Nanobody substitutions against a putative sterol carrier protein

A helical methionine stood out in the binding site on this putative sterol carrier protein from Rhodobacterales, because all three CDR loops of the starting nanobody touched it. Every structure and binding outcome described here was computed, and none was measured.

Target sequence: MCIIGAVHGMSNILQNFIEVLDPRVRGVLRGTAKLILEGEGTVMMDADGARLGDGEADVILKASETVFRAIMDGSQNPVMAYMNGKLKLEGSPQRALKVSAILTGK

Starting nanobody: QVQLQESGGGLVQAGGSLRLSCAASGSILDGIFVGWYRQAPGKQREFVAISVFTLKYYAGSVKGRFTISRDNAKNTVYLQMNSLEPEDTAVYYCNVKINNENYWGQGTQVTVSA

Modelled complex:
Amino acid sequence: MCIIGAVHGMSNILQNFIEVLDPRVRGVLRGTAKLILEGEGTVMMDADGARLGDGEADVILKASETVFRAIMDGSQNPVMAYMNGKLKLEGSPQRALKVSAILTGK
Amino acid sequence: QVQLQESGGGLVQAGGSLRLSCAASGSILDGIFVGWYRQAPGKQREFVAISVFTLKYYAGSVKGRFTISRDNAKNTVYLQMNSLEPEDTAVYYCNVKINNENYWGQGTQVTVSA
């Protein structure tokens, strides 16, 4: 029980993000985006969906799991998170805004 | 390095208007995040307005009364403050964020009397 729970706990965060984000990005996201979940790992996204991986991306967003979850559920404005230092950005600010809107499900 | 200088603060009666200006030096404002924050005595600095490209965001307490704008040719950010209330009394700070780095002005005092 504990061993199984520990293994699923280590992978569940990234898998949960992939499950939530895959339908939001499929056929919608242009280019390639990477989410870096501080202390957890990375999720790659493009028009073909979301997946585990760590490759080249046009836009890179870095934040804690908590900040990303708040952005994805709409309780944290991603622009505010960036301005307050809770979210880091690499790549075009214009494209990062589009990626952030997709993360919120809008 | 970006240096920011606010101006336009002062004393105004409730219901009045002020226009704050923030002159930036050493860089351009095109395509970057700019904002206004304020800090009342004994309180944390709080968000007032943010502009990025054509997008503008406002704190709920100022929406409909304040307008952020910019003139990239003059490298200046503005905050038009209408229908001022005593609760708007604070030091107002201009902010720009470039490459994950914040740059702040020294602030300008706005005091709204009843």

Numbering ran sequentially along each chain, without an antibody scheme. The methionine was target M83, in a largely hydrophobic patch with V79, M80 and Y82. Each mutant was made from the best binder so far, the incumbent, and compared with it.

1. Y57I replaced a CDR2 tyrosine that rested against target V79. Applied to the starting binder, it was predicted to benefit binding, and the mutant became the incumbent. Isoleucine kept the V79 contact, while binder F33 lost touch with target P93. An aliphatic side chain may have suited the target valine better, though the contacts alone did not explain the gain.

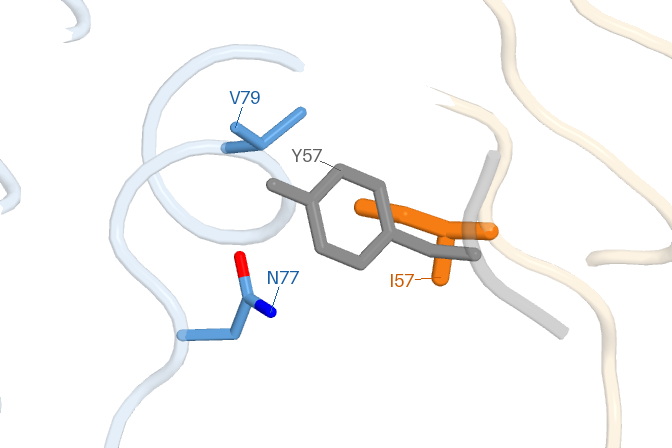
Y57I is shown near target N77 and V79, with the old side chain gray, the new one orange and target residues blue. Throughout, dashed lines are the polar contacts of just the one model drawn; the text counts only contacts that most of the models share.

2. N95V changed a CDR3 asparagine that only grazed target M83. The mutant was modelled as a tighter binder and was carried forward. Valine also just brushed M83, but hydrogen bonds shifted nearby: binder Y37 gained one to target N84 and binder N102 one to the M83 backbone, while binder K97 lost its bond to that backbone and the binder N100 backbone lost its bond to target Y82. A small nonpolar residue may have helped the loop settle around the methionine.

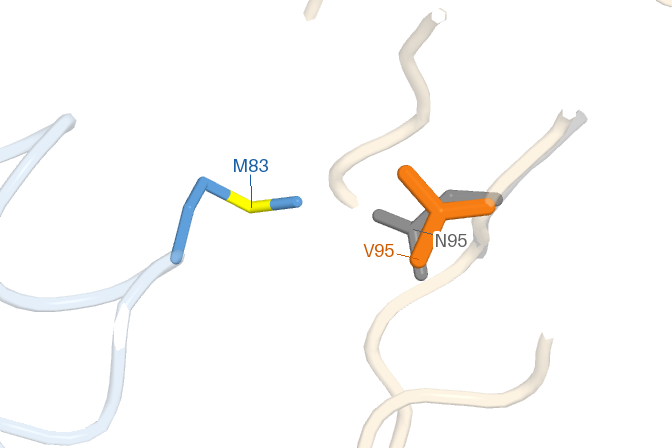
N95V is shown beside target M83.

3. F33M and I50W came together. F33, in CDR1, had touched target V79, Y82, M83 and L97, and I50, in CDR2, target M80 and M83. Predicted affinity was greatly reduced, and the pair was discarded. No reliable bound arrangement emerged. Losing the ring or crowding the target methionines could each have been responsible.

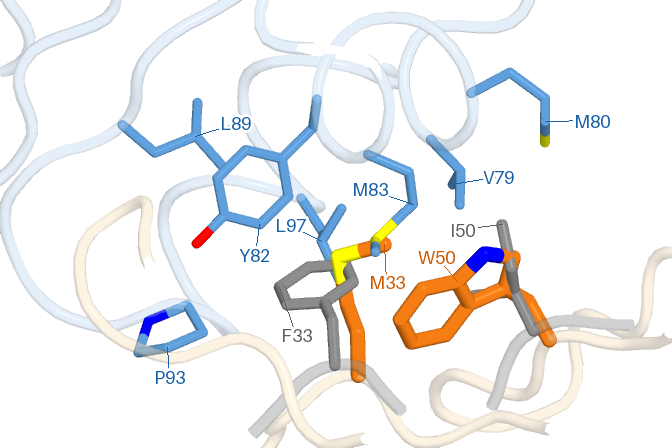
F33M and I50W are shown with target residues including V79, M80, Y82 and M83.

4. N100D altered a CDR3 asparagine that lay against target K88 and hydrogen-bonded to the backbone of target L89. Computed binding was lower, so asparagine stayed. Aspartate kept both interactions and added a hydrogen bond to target Y82, so the contacts did not explain the loss. Stripping water from the charge may have cost more than the neighbouring lysine repaid.

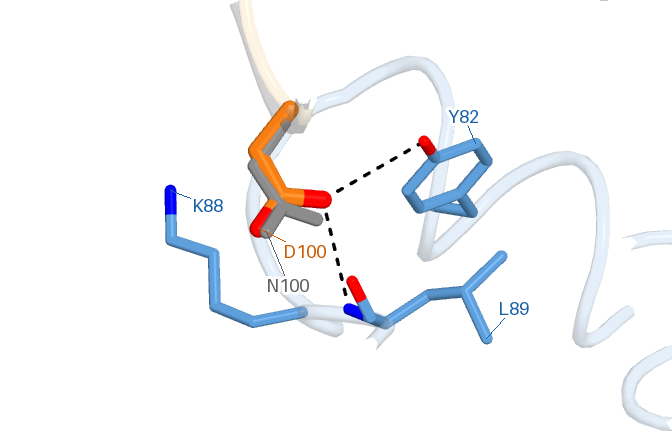
N100D is shown with target Y82, K88 and L89.

5. F33Y added a hydroxyl to the ring that met target V79, Y82, M83 and L97. The substitution was predicted to be roughly neutral and was not kept. Tyrosine held all those contacts except L97, while binder V95 closed on target M83 and the binder N100 backbone regained its bond to target Y82. These changes may have cancelled out.

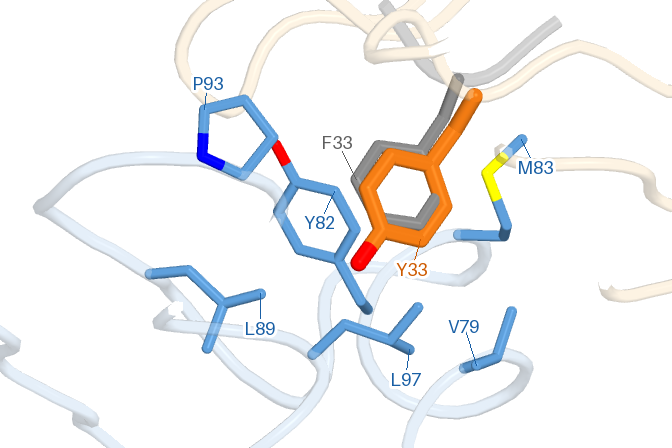
F33Y is shown among target residues including V79, Y82, M83 and L97.

6. F33R put arginine in place of the same phenylalanine, among target V79, Y82, M83 and L97. This mutant was modelled as a far looser binder and was dropped. It could not be placed on the target with confidence. A positive charge was probably costly in a hydrophobic patch where none of those neighbours could neutralise it.

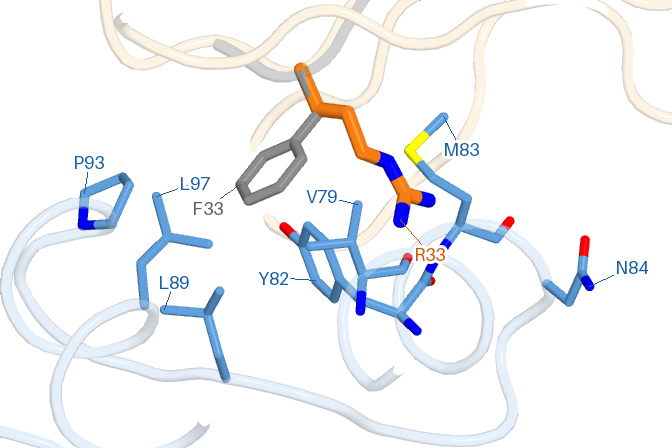
F33R is laid onto the earlier design's pose, near target V79, Y82, M83 and L97.

7. K97F replaced a CDR3 lysine that lay along target Y82 and M83 and hydrogen-bonded to the Y82 backbone. Predicted affinity fell sharply, and lysine was retained. The mutant had no dependable pose. Lysine offered a slender carbon chain ending in a hydrogen-bond donor, a combination that a broad nonpolar ring presumably could not replace.

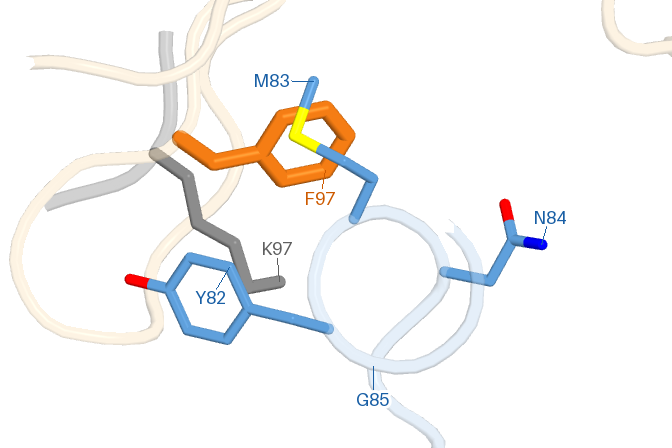
K97F is shown with target Y82, M83, N84 and G85.

8. F33W enlarged the ring that touched target V79, Y82, M83 and L97. Computed binding was much lower, and the incumbent stood. Tryptophan kept all those partners and also reached target L89, so touching more of the target did not mean fitting better. Its bulk may have strained the packing, although the contacts did not show this.

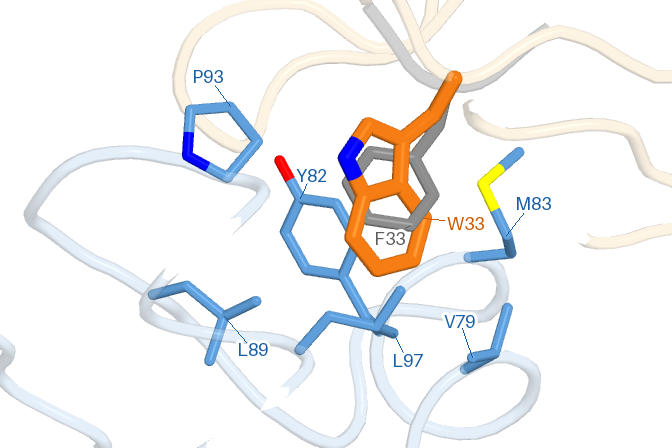
F33W is shown with target residues including Y82, M83, L89 and L97.

9. F53L was paired with N100W. F53, in CDR2, had covered target P93, Q94 and L97, while N100 had met target K88 and bonded to the L89 backbone. The pair was predicted to be strongly detrimental and was set aside. Leucine preserved its position's contacts, whereas tryptophan lay on target K88 and E90 without the backbone bond. Binder Y37 and K97 also lost their hydrogen bonds, though the binder N99 backbone gained one to target Y82. This pointed toward N100W without isolating it.

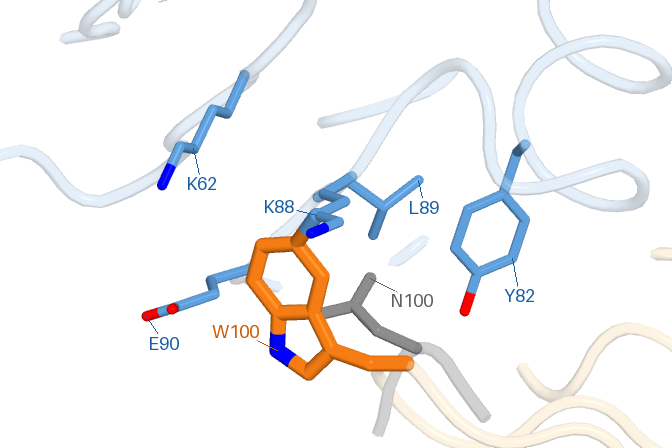
N100W is shown with target K62, Y82, K88, L89 and E90.

10. F33V and F53L removed two rings, the first from target V79, Y82, M83 and L97, the second from target P93, Q94 and L97. The mutant was modelled as about as tight a binder as the incumbent, which stayed. Valine reached only Y82 and M83, and leucine only Q94. Binder V95 gained contact with target M83, while binder Y37 lost its bond to target N84. The thinner contacts did not explain the tolerance, but neither ring appeared indispensable.

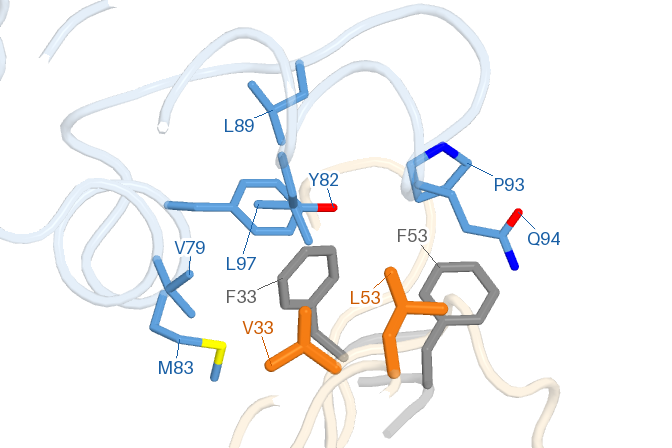
F33V and F53L are shown with target residues including Y82, M83, P93 and Q94.

11. F53L was combined with I57M. F53 had contacted target P93, Q94 and L97, and I57 target V79. Predicted affinity improved, and both substitutions entered the incumbent. Leucine kept P93 and Q94, while methionine spanned target V79 and M80. Binder I50 gained target V79 and binder V95 gained target M83, although binder F33 lost target L97 and binder Y37 its hydrogen bond. Fuller coverage of the helix was a plausible cause, but neither substitution was tested alone.

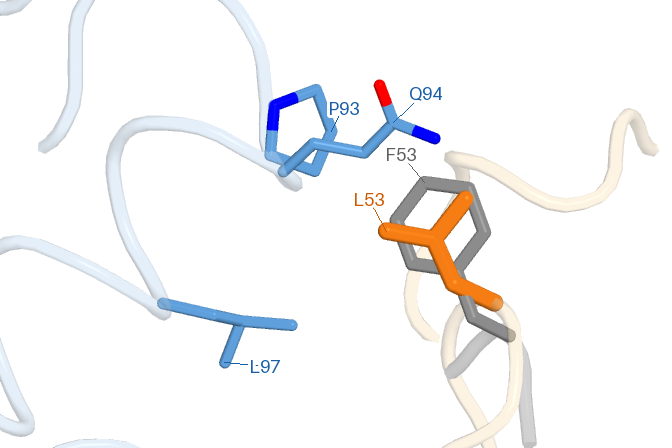
F53L is shown with target P93, Q94 and L97.

12. F33M, on its own, replaced the ring that now touched target V79, Y82 and M83. Computed binding was far lower, so phenylalanine remained. Methionine met the same residues, but binder I50 lost target V79 and binder L53 lost target P93, while binder Y37 and M57 picked up target M83 and N77, respectively. A flexible chain may have supported the surrounding packing less well than a phenyl ring or compact valine.

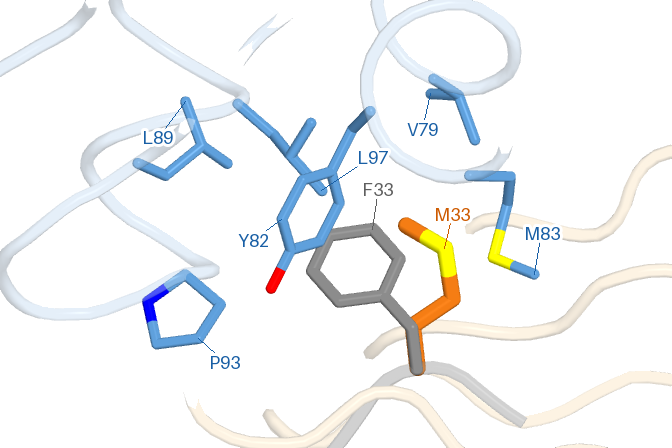
F33M is shown with target residues including V79, Y82, M83 and P93.

13. F33V was joined by V52R. F33 had rested on target V79, Y82 and M83, and V52, in CDR2, had skimmed target P93 and L97. Together they were predicted to be very harmful to binding, and neither was kept. V33 retained the ring's partners and R52 reached target V79 and L97, but among other shifts, binder L53 left target P93 and Q94 and binder M57 left V79. Since F33V had been tolerated in another setting, the long, charged arginine was the likelier cause.

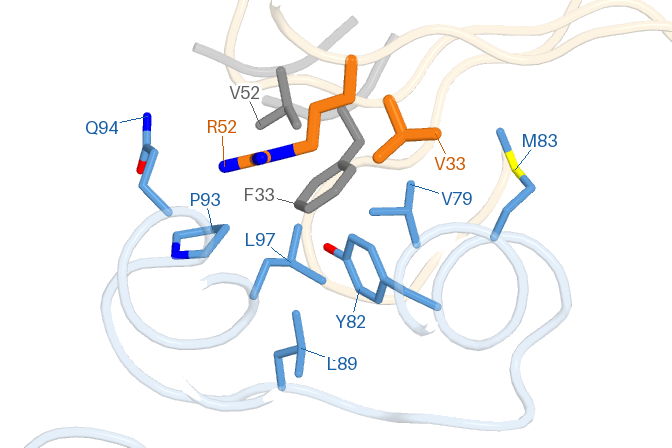
F33V and V52R are shown with target residues including V79, M83, P93 and L97.

14. G31Y gave a large side chain to a CDR1 glycine that scarcely reached target P93. The mutant was modelled as a looser binder and was not adopted. Tyrosine found no lasting target contact. Binder I32 took over P93 from binder L53, binder V52 met target L97, and binder K97 bonded to the target M83 backbone. Glycine may have allowed a loop shape that tyrosine disturbed.

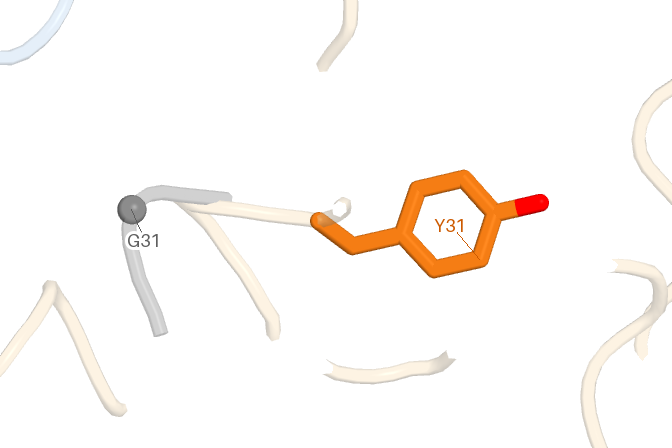
G31Y is shown with the old binder laid onto the new pose and no target residue close enough to draw.

15. N100L removed the amide from the residue that touched target K88 and bonded to the target L89 backbone. Expected affinity was greatly reduced, and the incumbent held. No trustworthy complex was obtained. Because leucine was close to asparagine in size, the loss of polarity was the likely reason.

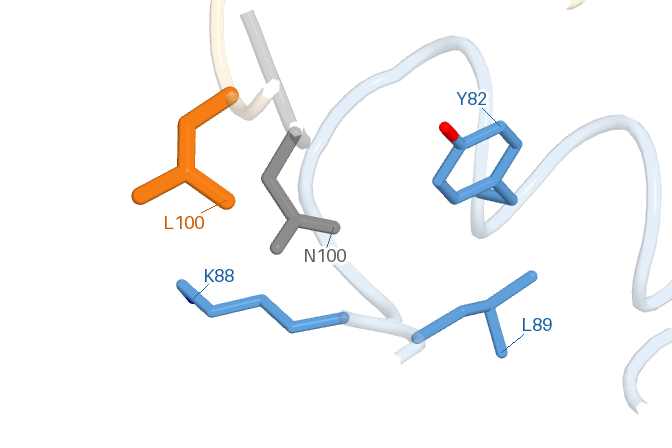
N100L is shown with target Y82, K88 and L89.

16. F33Y came with V95L. F33 had contacted target V79, Y82 and M83, and V95 had sat against M83. Computed binding was much lower, and both were discarded. Tyrosine traded V79 for target P93 and leucine stayed on M83, but binder N102 lost its bond to the M83 backbone. F33Y alone had been about neutral in an earlier incumbent, which suggested crowding by leucine.

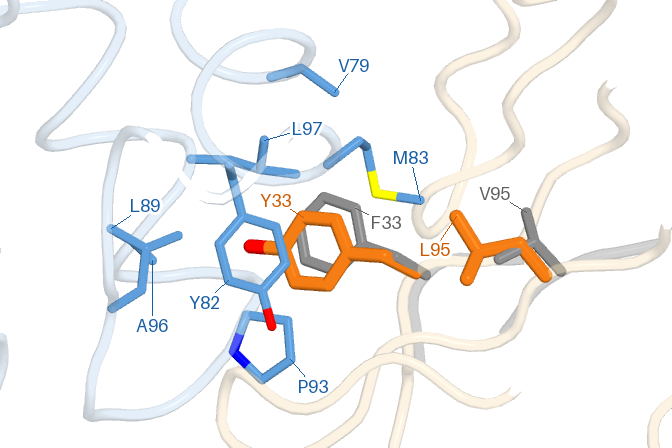
F33Y and V95L are shown with target residues including V79, Y82, M83 and P93.

17. L53R and V95L changed the leucine on target P93 and Q94 and the valine on target M83. The combination was predicted to be strongly detrimental and was dropped. Arginine kept only Q94, and L95 still met M83. Binder I50 lost target V79, while binder F33 regained target L97. V95L was again suspect, though placing a charge near the target proline could also have contributed.

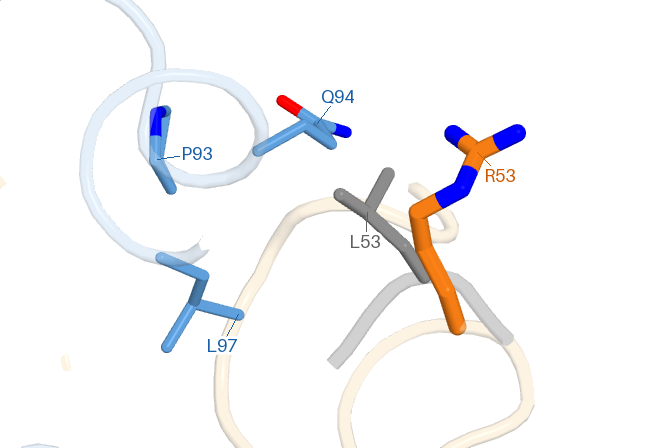
L53R is shown with target P93, Q94 and L97.

18. F33W was paired with K97N. F33 had touched target V79, Y82 and M83, while K97 had lain along the latter two and bonded to the Y82 backbone. The mutant was modelled as a far looser binder, leaving the incumbent in place. Tryptophan added target L89 and L97, and asparagine kept lysine's neighbours but bonded to Y82 without the backbone link. F33W had been very damaging alone, so the effect of K97N remained unclear.

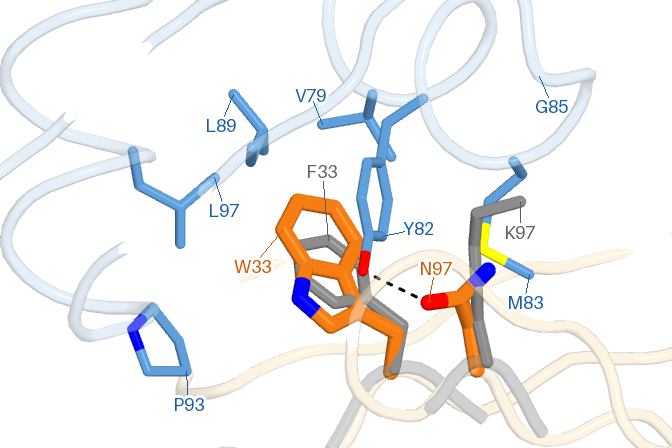
F33W and K97N are shown with target residues including Y82, M83, L89 and L97.

The best design overall was mutant 11, which differed from the start by F53L, Y57M and N95V and was predicted to bind far better, with a confidently modelled interface.

Final nanobody: QVQLQESGGGLVQAGGSLRLSCAASGSILDGIFVGWYRQAPGKQREFVAISVLTLKMYAGSVKGRFTISRDNAKNTVYLQMNSLEPEDTAVYYCVVKINNENYWGQGTQVTVSA

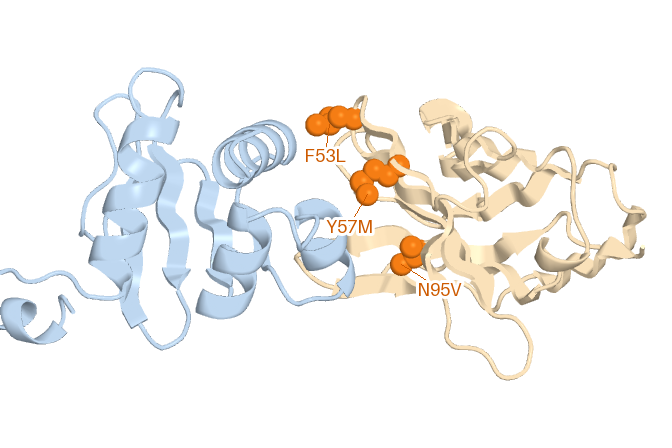
The final complex is shown with the target pale blue, the binder pale orange and side chains that differ from the start as orange spheres.

The predictions favored hydrophobic side chains of moderate size over target V79, M80, Y82 and M83, supplied by binder F33, I50, M57, V95 and framework F47. Position 57 did better with an aliphatic chain than with tyrosine, and position 95 with valine than with asparagine. Nothing surpassed phenylalanine at position 33, although tyrosine and valine were each tolerated in one setting. Binder L53 extended the cover to target P93 and Q94.

They also favored CDR3 hydrogen bonds to the target backbone, from binder K97 to target Y82, binder N102 to target M83 and binder N100 to target L89, with the neutral amide preferred at position 100. They argued against tryptophan, methionine or arginine at binder position 33, phenylalanine at 97, aspartate or leucine at 100, and tyrosine at 31. Tryptophan at 50 or 100, arginine at 52 or 53, leucine at 95 and asparagine at 97 appeared only in unfavorable pairs, so the case for avoiding them was less certain.